# A nanobody against a TlpA family disulfide reductase from Massilia

The surface this nanobody covers is made mostly of loops. A tryptophan, a cysteine, a proline and a tyrosine run in succession from one loop into a helix. Around them lie a loop carrying lysine, glycine and isoleucine, and another carrying aspartate and proline. The target is a TlpA family protein disulfide reductase from Massilia.

Target sequence: MKFRAARWLSCLAGLVLAGAAHAATVPAPGQQVALPQLAAAAGVSPSLMQGKVVVVAWFASWCPYCMHEAPQLQRLFAANQDRIVVVGVNVEKGDPGQAAKVKEWVARFGWTFPVVLDGTALERVTGKPKGIPSMVVLGRSGVVHQVESGEMLDEDFEDIAAFARREVP

Starting nanobody: QVQLQESGGGLVQPGGSLRLSCAASGSIGRIYKMGWYRQVPGKERELVATIDDAGIEEFADSARGRFTISRGNAKNTVYLQMNNLKPEDTAVYYCWSVFLDRGARDTWGQGTQVTVSS

The two are predicted to dock like this:
Amino acid sequence: MKFRAARWLSCLAGLVLAGAAHAATVPAPGQQVALPQLAAAAGVSPSLMQGKVVVVAWFASWCPYCMHEAPQLQRLFAANQDRIVVVGVNVEKGDPGQAAKVKEWVARFGWTFPVVLDGTALERVTGKPKGIPSMVVLGRSGVVHQVESGEMLDEDFEDIAAFARREVP
Amino acid sequence: QVQLQESGGGLVQPGGSLRLSCAASGSIGRIYKMGWYRQVPGKERELVATIDDAGIEEFADSARGRFTISRGNAKNTVYLQMNNLKPEDTAVYYCWSVFLDRGARDTWGQGTQVTVSS
């Protein structure tokens, strides 16, 4: 018996429901994301994610809120590399000069974690956010811990770090 | 929801001019940037021009000097004045905008055809 957000199956899910084919949405806290499929879609080794908290963060080079958040995301990753993996997802697929804009962004903000230029396959696994910045935080088993929409505060990044210390002692 | 509606496309002879308009409607929040992209069938959508909320303009090389971009007084409308049109300007022109509302998002119009042919 498969249970997902089905189009009009109701009583067991309490979540987004669709029939045989449905619009992907960012999963809710408590839902399971298959980490091997996420790693494959991100173009990284599954071992990168094994036993760690996984943070998926969507951004664009034109996004002023993303610019403010970018240093905080790098600080989170750099201070917690033994517990946290970060995957950035650029939403500008198909835009002219995407690769160059992302390269400049990575250099500007000193990002040292992987960045995905084509999020299509990844978004089939995680859903697609409506706006950016957006973030999904997964526990070490792939269970969604937290979903954030919009700009995060320093306290929110500290809360993620605290979660990772509990999840990966 | 935000909708972008383009107008002003059509058929024009080489050397002619067209003015494209785009109006944003719906729950638009604050408009950070508006602009125009174009697409020739079988090719990737490409930048033509943008203008941000500080009035800073950006143009593709193919458009610089021939096209101008401006925002309407209410700032929810963008105009593209296209002068000295050439056959290679033939494309579907899409309005594009970035909105700020608890986060940032972009939206595309449905497109308007511009055809430059004798």
């Amino acid at each position: 018996m498969k249970f997902r957000a089905a189009r009009w199956l109701s009583c067991l899910a309490g979540l987004v429901l669709a029939g045989a084919a449905h619009a992907a949405t960012v999963p809710a806290p408590g839902q399971q994301v298959a980490l091997p499929q996420l790693a494959a879609a991100a173009g990284v080794s599954p071992s990168l994610m094994q036993g760690k908290v996984v943070v998926v963060a969507w951004f664009a080079s034109w996004c002023p809120y993303c610019m403010h958040e970018a240093p905080q995301l790098q600080r989170l990753f750099a201070a917690n590399q033994d517990r946290i993996v970060v995957v950035g997802v650029n939403v500008e697929k198909g835009d002219p000069g995407q690769a160059a804009k992302v390269k400049e962004w990575v250099a500007r903000f000193g990002w040292t974690f992987p960045v995905v230029l084509d999020g299509t396959a990844l978004e089939r696994v995680t859903g697609k956010p409506k706006g950016i910045p957006s973030m999904v935080v997964l526990g070490r088993s792939g269970v969604v811990h937290q979903v954030e929409s919009g700009e995060m505060l320093d306290e929110d990044f500290e809360d993620i770090a605290a979660f990772a210390r509990r999840e990966v002692p | 929801q935000v909708q972008l509606q383009e107008s002003g496309g059509g058929l024009v002879q080489p050397g002619g001019s067209l003015r494209l308009s785009c109006a944003a409607s719906g729950s638009i929040g604050r408009i950070y940037k508006m602009g125009w992209y174009r697409q020739v069938p079988g090719k990737e959508r490409e930048l033509v021009a943008t203008i941000d909320d500080a009035g800073i303009e950006e143009f593709a090389d193919s458009a610089r000097g021939r096209f101008t971009i401006s925002r309407g007084n209410a700032k929810n409308t963008v105009y593209l004045q296209m002068n000295n049109l050439k056959p290679e300007d033939t494309a579907v022109y899409y309005c594009w905008s970035v909105f700020l509302d608890r986060g940032a998002r972009d939206t595309w119009g449905q497109g308007t055809q511009v055809t430059v042919s004798s």

Both the complexes and the binding outcomes described here come from computation, and none has been measured. Residues are numbered sequentially along each chain, without an antibody numbering scheme.

At the start, the binder meets the target mainly through its third complementarity-determining loop, CDR3, with help from CDR1 and the framework. Each variant is made from the running best, initially the starting nanobody, and compared with it.

## Alanine 104 to leucine

The binder's Ala104, in CDR3, shares a backbone-to-backbone hydrogen bond with the target's Ile132. With leucine here, the variant is predicted to bind worse, and the change is dropped.

The model finds no reliable placement for it. A backbone bond requires the two chains to lie close together, so there may be too little room for a branched side chain.

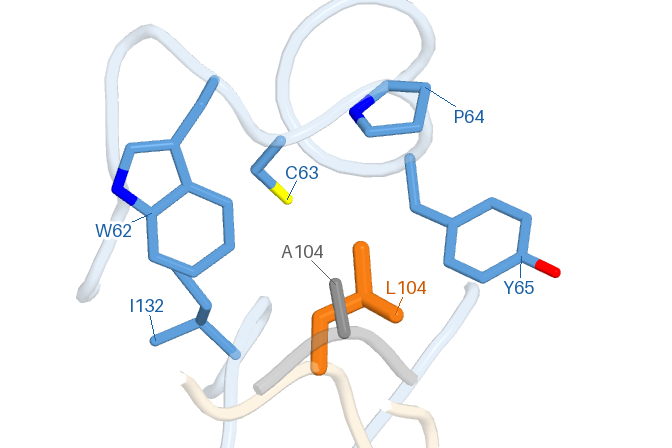
Alanine 104 to leucine near the target's Trp62, Cys63, Pro64, Tyr65 and Ile132, with the old side chain gray, the new one orange and target residues blue. Dashes in these pictures mark polar contacts in a single prediction; the text goes by what most predictions agree on, which may be fewer bonds.

## Aspartate 106 to glutamate

Asp106 of CDR3 rests against the target's Trp62. Lengthening it to glutamate makes the nanobody less likely to bind, by the model, so aspartate stays.

The modelled complex is too uncertain to show new contacts. Glutamate keeps the negative charge and extends its reach, which may be awkward near the target's acidic Asp95.

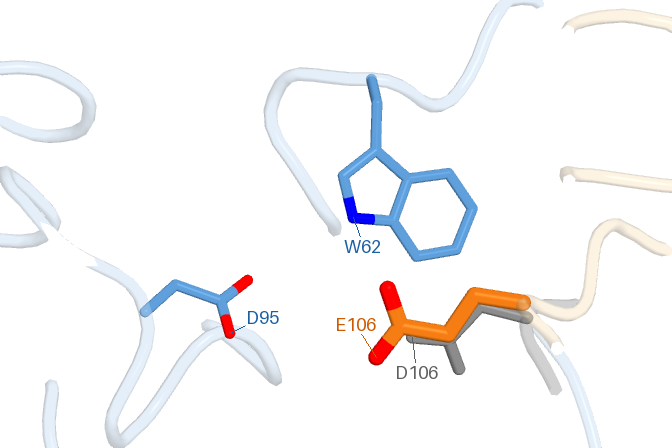
Aspartate 106 to glutamate, with the target's Trp62 and Asp95.

## Valine 98 to asparagine

Val98, also in CDR3, lies against the target's Trp62. The asparagine variant is predicted to bind worse and is set aside.

No dependable pose emerges. Asparagine is close to valine in size, but its polar amide probably makes a poorer partner for the tryptophan's broad ring.

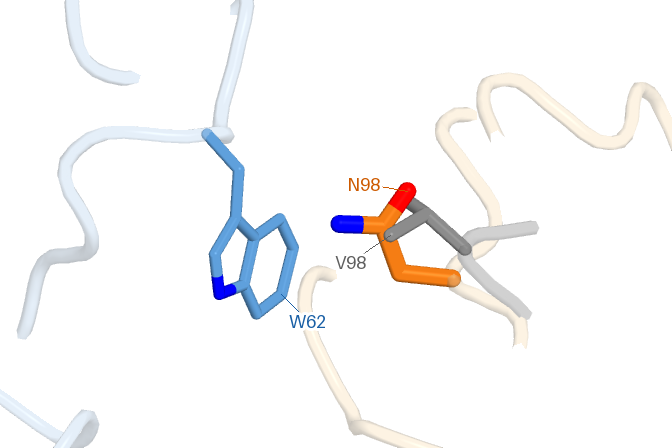
Valine 98 to asparagine, laid onto the earlier design's pose beside the target's Trp62.

## Tyrosine 32 to arginine, leucine 100 to isoleucine, aspartate 106 to tyrosine

In the binder, Tyr32 of CDR1 touches the target's Pro64, Leu100 of CDR3 covers Pro64 and Tyr65, and Asp106 meets Trp62. By the model, this variant is less likely to bind, and none of its changes is kept.

Its position on the target is uncertain. Added charge, shifted branching and extra bulk arrive together, so the loss cannot be assigned to any one of them.

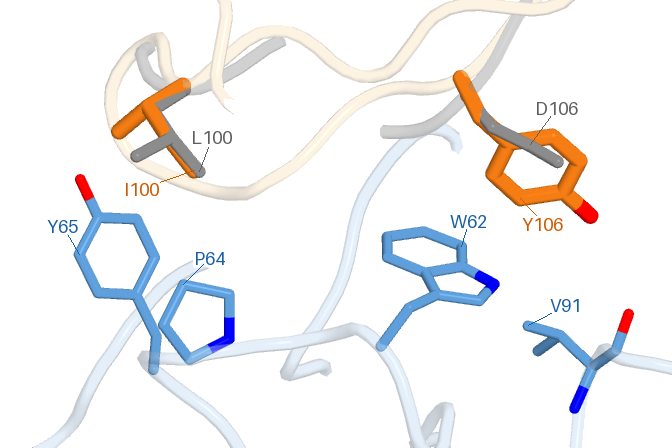
Aspartate 106 to tyrosine and leucine 100 to isoleucine, laid onto the earlier design's pose with the target's Trp62, Pro64, Tyr65 and Val91.

## Tyrosine 32 to isoleucine, valine 98 to isoleucine, arginine 102 to lysine

The binder's Tyr32 and Val98 sit against the target's Pro64 and Trp62 respectively, while Arg102 of CDR3 only grazes Tyr65, Gly150 and Glu151. The combination is predicted to bind worse and is discarded.

Again the model cannot settle on a pose. Losing the ring at position 32 or crowding position 98 could be responsible, but the variant does not separate its changes.

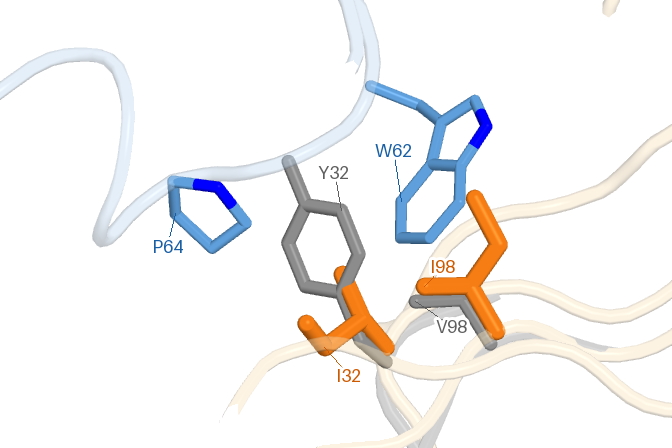
Valine 98 to isoleucine and tyrosine 32 to isoleucine, laid onto the earlier design's pose with the target's Trp62 and Pro64.

## Arginine 105 to methionine

Arg105 of CDR3 lies against the target's Gly131. With methionine in its place, the nanobody is predicted to bind better, and this variant becomes the running best.

Met105 settles against the target's Lys130. A flexible, uncharged side chain can lie along the hydrocarbon stem of a lysine without bringing a second positive charge near it, which may explain the gain.

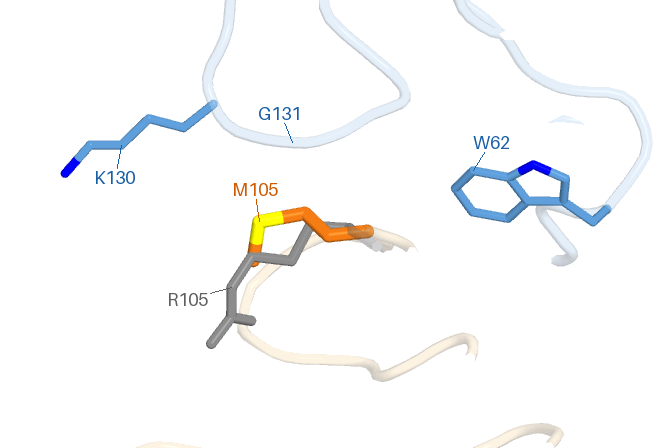
Arginine 105 to methionine, with the target's Trp62, Lys130 and Gly131.

## Valine 98 to serine

The binder's Val98 still contacts the target's Trp62. Serine here is predicted to bind far worse, so valine remains.

The variant has no convincing pose. Serine is both smaller and more polar than valine. Together with the asparagine result, this suggests that the tryptophan needs nonpolar surface to cover it.

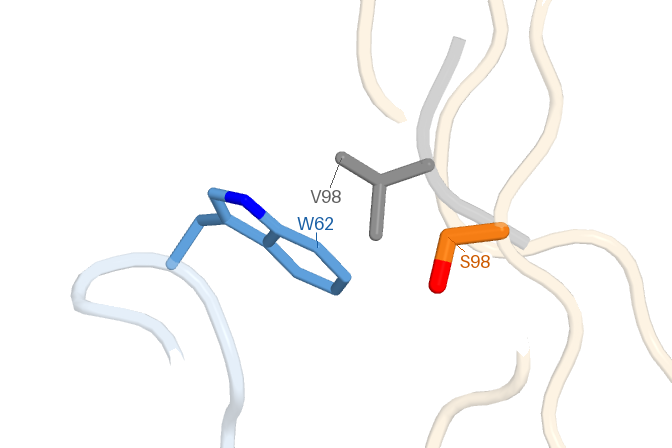
Valine 98 to serine, with the target's Trp62.

## Methionine 105 to lysine

Met105 of the binder leans on the target's Lys130. Changing it to lysine leaves the nanobody less likely to bind, by the model, and methionine is retained.

Lys105 makes only glancing contact with the target's Trp62 and Lys130. Both positively charged residues tried here fare worse than methionine, consistent with repulsion from the target's lysine.

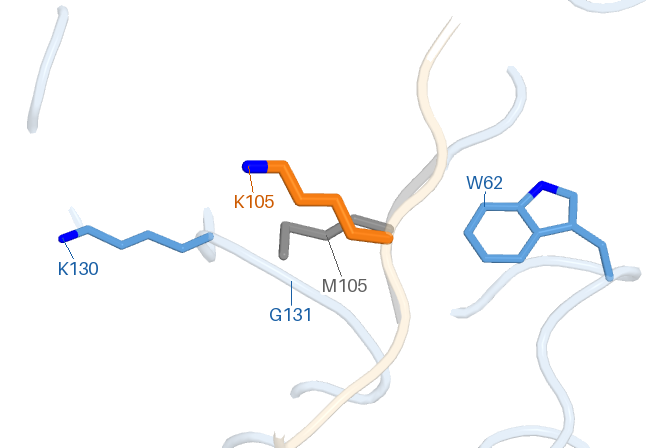
Methionine 105 to lysine, with the target's Trp62, Lys130 and Gly131.

## Alanine 104 to glycine

In the running best, Ala104 touches the target's Cys63 as well as bonding to the backbone of Ile132. The glycine variant is predicted to bind far worse and is rejected.

It cannot be placed with confidence. Glycine could still form the backbone bond, but it lacks the methyl group and loosens the loop. Since leucine also loses ground, the site seems to suit a side chain that is small but present.

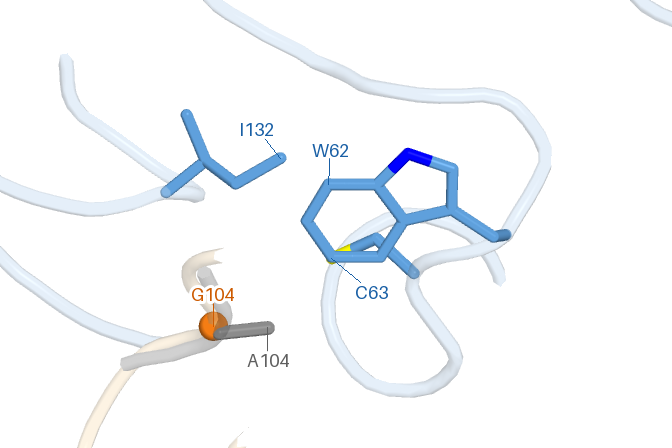
Alanine 104 to glycine, with the target's Trp62, Cys63 and Ile132.

## Isoleucine 56 to valine

Ile56, in CDR2, makes no lasting contact with the target. The valine variant is predicted to bind about as well, and the running best is unchanged.

Val56 likewise stays out of the interface, so trimming a methyl group here probably has little to disturb.

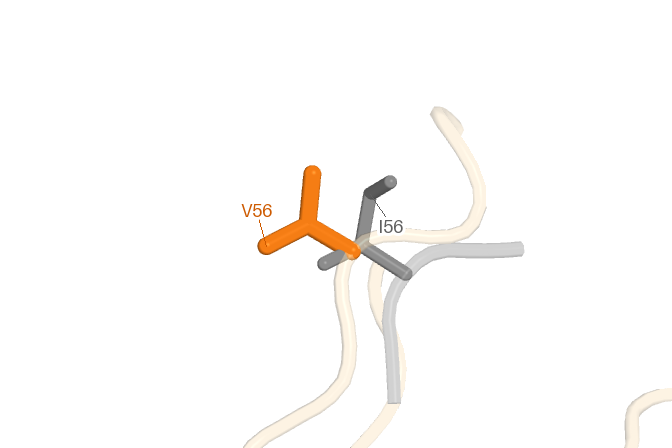
Isoleucine 56 to valine, with no target residue close enough to draw.

## Arginine 102 to serine

The binder's Arg102 just brushes the target's Gly150. By the model, serine makes binding neither more nor less likely, and arginine stays.

Ser102 brushes the same glycine. Neither arginine's length nor its charge appears to contribute much in this design.

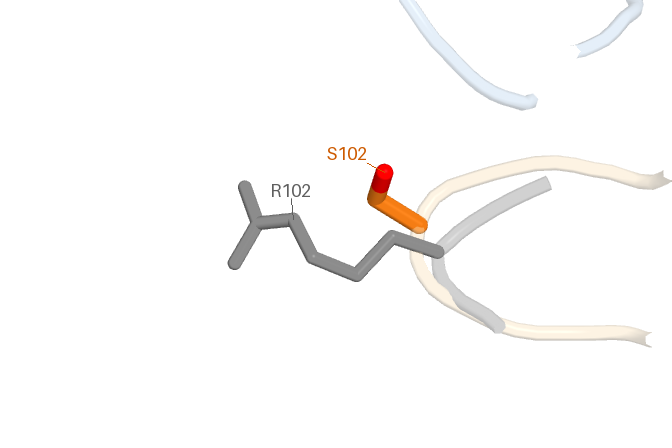
Arginine 102 to serine, with no target residue near enough to be shown.

## Tyrosine 32 to serine, glycine 103 to threonine, aspartate 106 to serine

The binder's Tyr32 rests on the target's Pro64, and Gly103 of CDR3 lightly touches Tyr65 and Ile132. Asp106 contacts Trp62 but also sits near the like charge of the target's Asp95. This variant is more likely to bind, by the model, and all three changes pass into the running best.

Thr103 now fits against the target's Gly131, Ile132 and Ser149. Ser106 keeps the Trp62 contact without the negative charge, whereas Ser32 has no stable partner. Elsewhere, the backbone of the binder's Asp101 gains a hydrogen bond to the target's Tyr65. Fuller packing and relief of repulsion are both plausible causes, but no change can be credited alone.

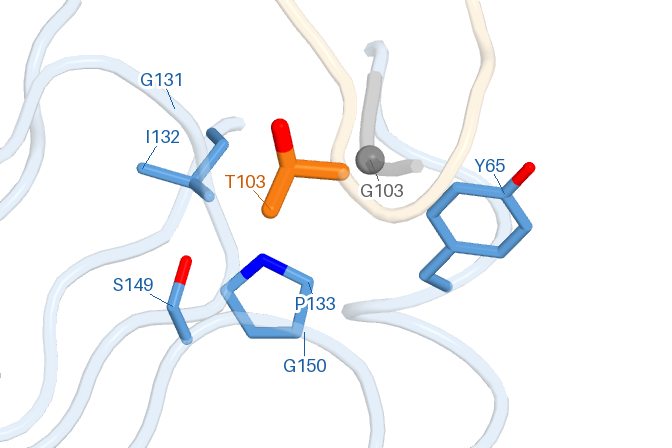
Glycine 103 to threonine, with the target's Tyr65, Gly131, Ile132, Pro133, Ser149 and Gly150.

## Arginine 102 to leucine

The binder's Arg102 now skims the target's Tyr65, Gly150 and Glu151. With leucine, the nanobody is predicted to bind worse, and the change is not kept.

Leu102 skims the same residues, so the contacts do not explain the loss. As serine was tolerated earlier, this marginal position may simply prefer a polar side chain.

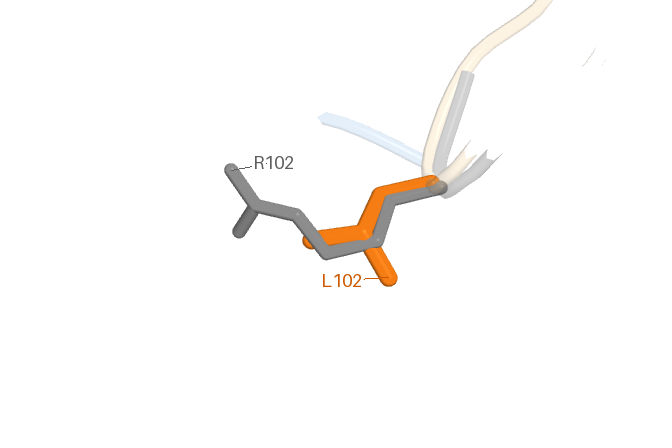
Arginine 102 to leucine, with no target residue within drawing distance.

## Leucine 100 to methionine

Leu100 of the binder covers the target's Pro64 and Tyr65. The model rates the methionine variant less likely to bind, so leucine stays.

Met100 reaches the same pair, but the binder's Ala104 loses its contact with the target's Cys63. Leucine's branched shape may seat the loop in a way that the longer, more flexible methionine does not.

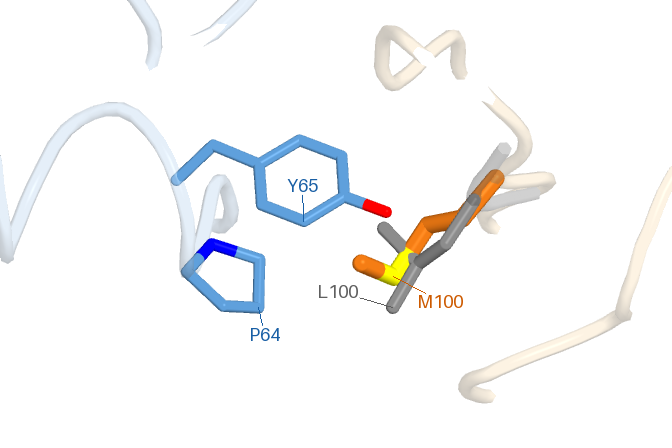
Leucine 100 to methionine, with the target's Pro64 and Tyr65.

## Leucine 100 to proline

The same leucine, against the target's Pro64 and Tyr65, is changed to proline. This variant is predicted to bind far worse and is dropped.

No trustworthy pose is found. Proline has less reach, restricts the backbone and removes an amide hydrogen, so it may both uncover the target's rings and distort CDR3.

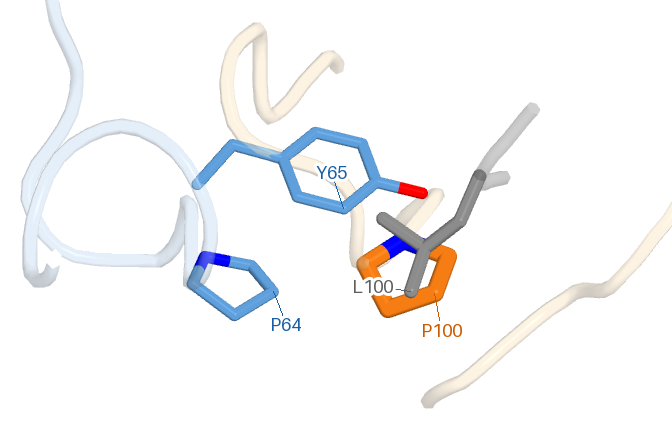
Leucine 100 to proline, laid onto the earlier design's pose with the target's Pro64 and Tyr65.

## Serine 32 to tyrosine

Ser32 of CDR1 has no consistent contact with the target. Returning it to tyrosine gives a nanobody that is predicted to bind better and becomes the running best.

Tyr32 again lies on the target's Pro64, a familiar pairing of an aromatic ring with proline. The framework engages further too: the binder's Glu44 meets the target's Pro96 and hydrogen-bonds to the backbone of Gly97, while the binder's Trp108 hydrogen-bonds to Asp95. The ring may steady the whole pose. The earlier triple change therefore probably gained through position 103, position 106 or both, despite losing this tyrosine.

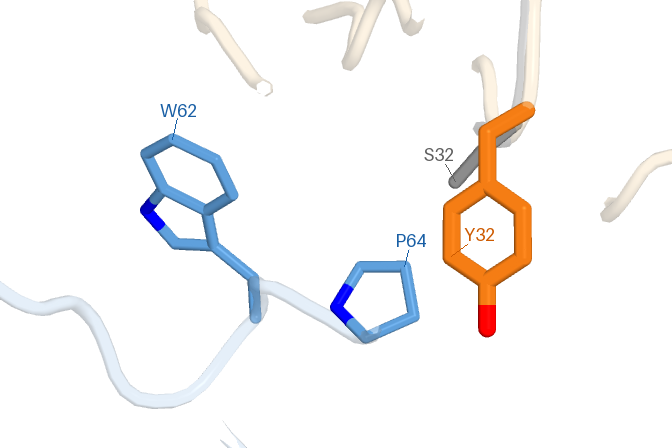
Serine 32 to tyrosine, with the target's Trp62 and Pro64.

## The best design and what this target favors

Best design overall: QVQLQESGGGLVQPGGSLRLSCAASGSIGRIYKMGWYRQVPGKERELVATIDDAGIEEFADSARGRFTISRGNAKNTVYLQMNNLKPEDTAVYYCWSVFLDRTAMSTWGQGTQVTVSS

It differs from the start by glycine 103 to threonine, arginine 105 to methionine and aspartate 106 to serine. It is predicted to bind far better than the starting nanobody, although confidence in its modelled interface is only moderate.

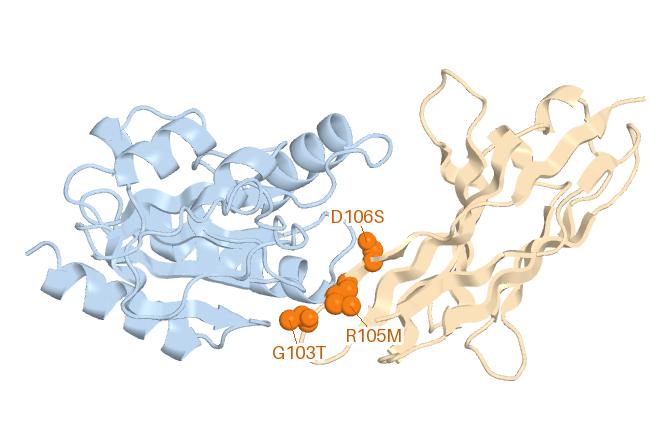
The whole final complex, with the target pale blue, the binder pale orange and the side chains that differ from the start as orange spheres.

The predictions favor close, largely nonpolar cover for the target's rings. The binder's Trp96 and Val98 lie on the target's Trp62, Tyr32 on Pro64, and Leu100 on Pro64 and Tyr65. Alanine suits position 104, against the target's Cys63 and bonded to the backbone of Ile132, and uncharged methionine suits position 105, beside Lys130. Threonine at 103 and small, neutral serine at 106 are favored as a pair, untested separately. The framework's Tyr37, Glu44, Arg45 and Trp108 complete the interface around the target's Pro96, though none was varied.

The predictions disfavor polar residues at binder position 98, methionine and especially proline at 100, leucine at 102, and either leucine or glycine at 104. They also argue against placing positive charge beside the target's Lys130 and, more tentatively, negative charge at position 106, near the target's Asp95.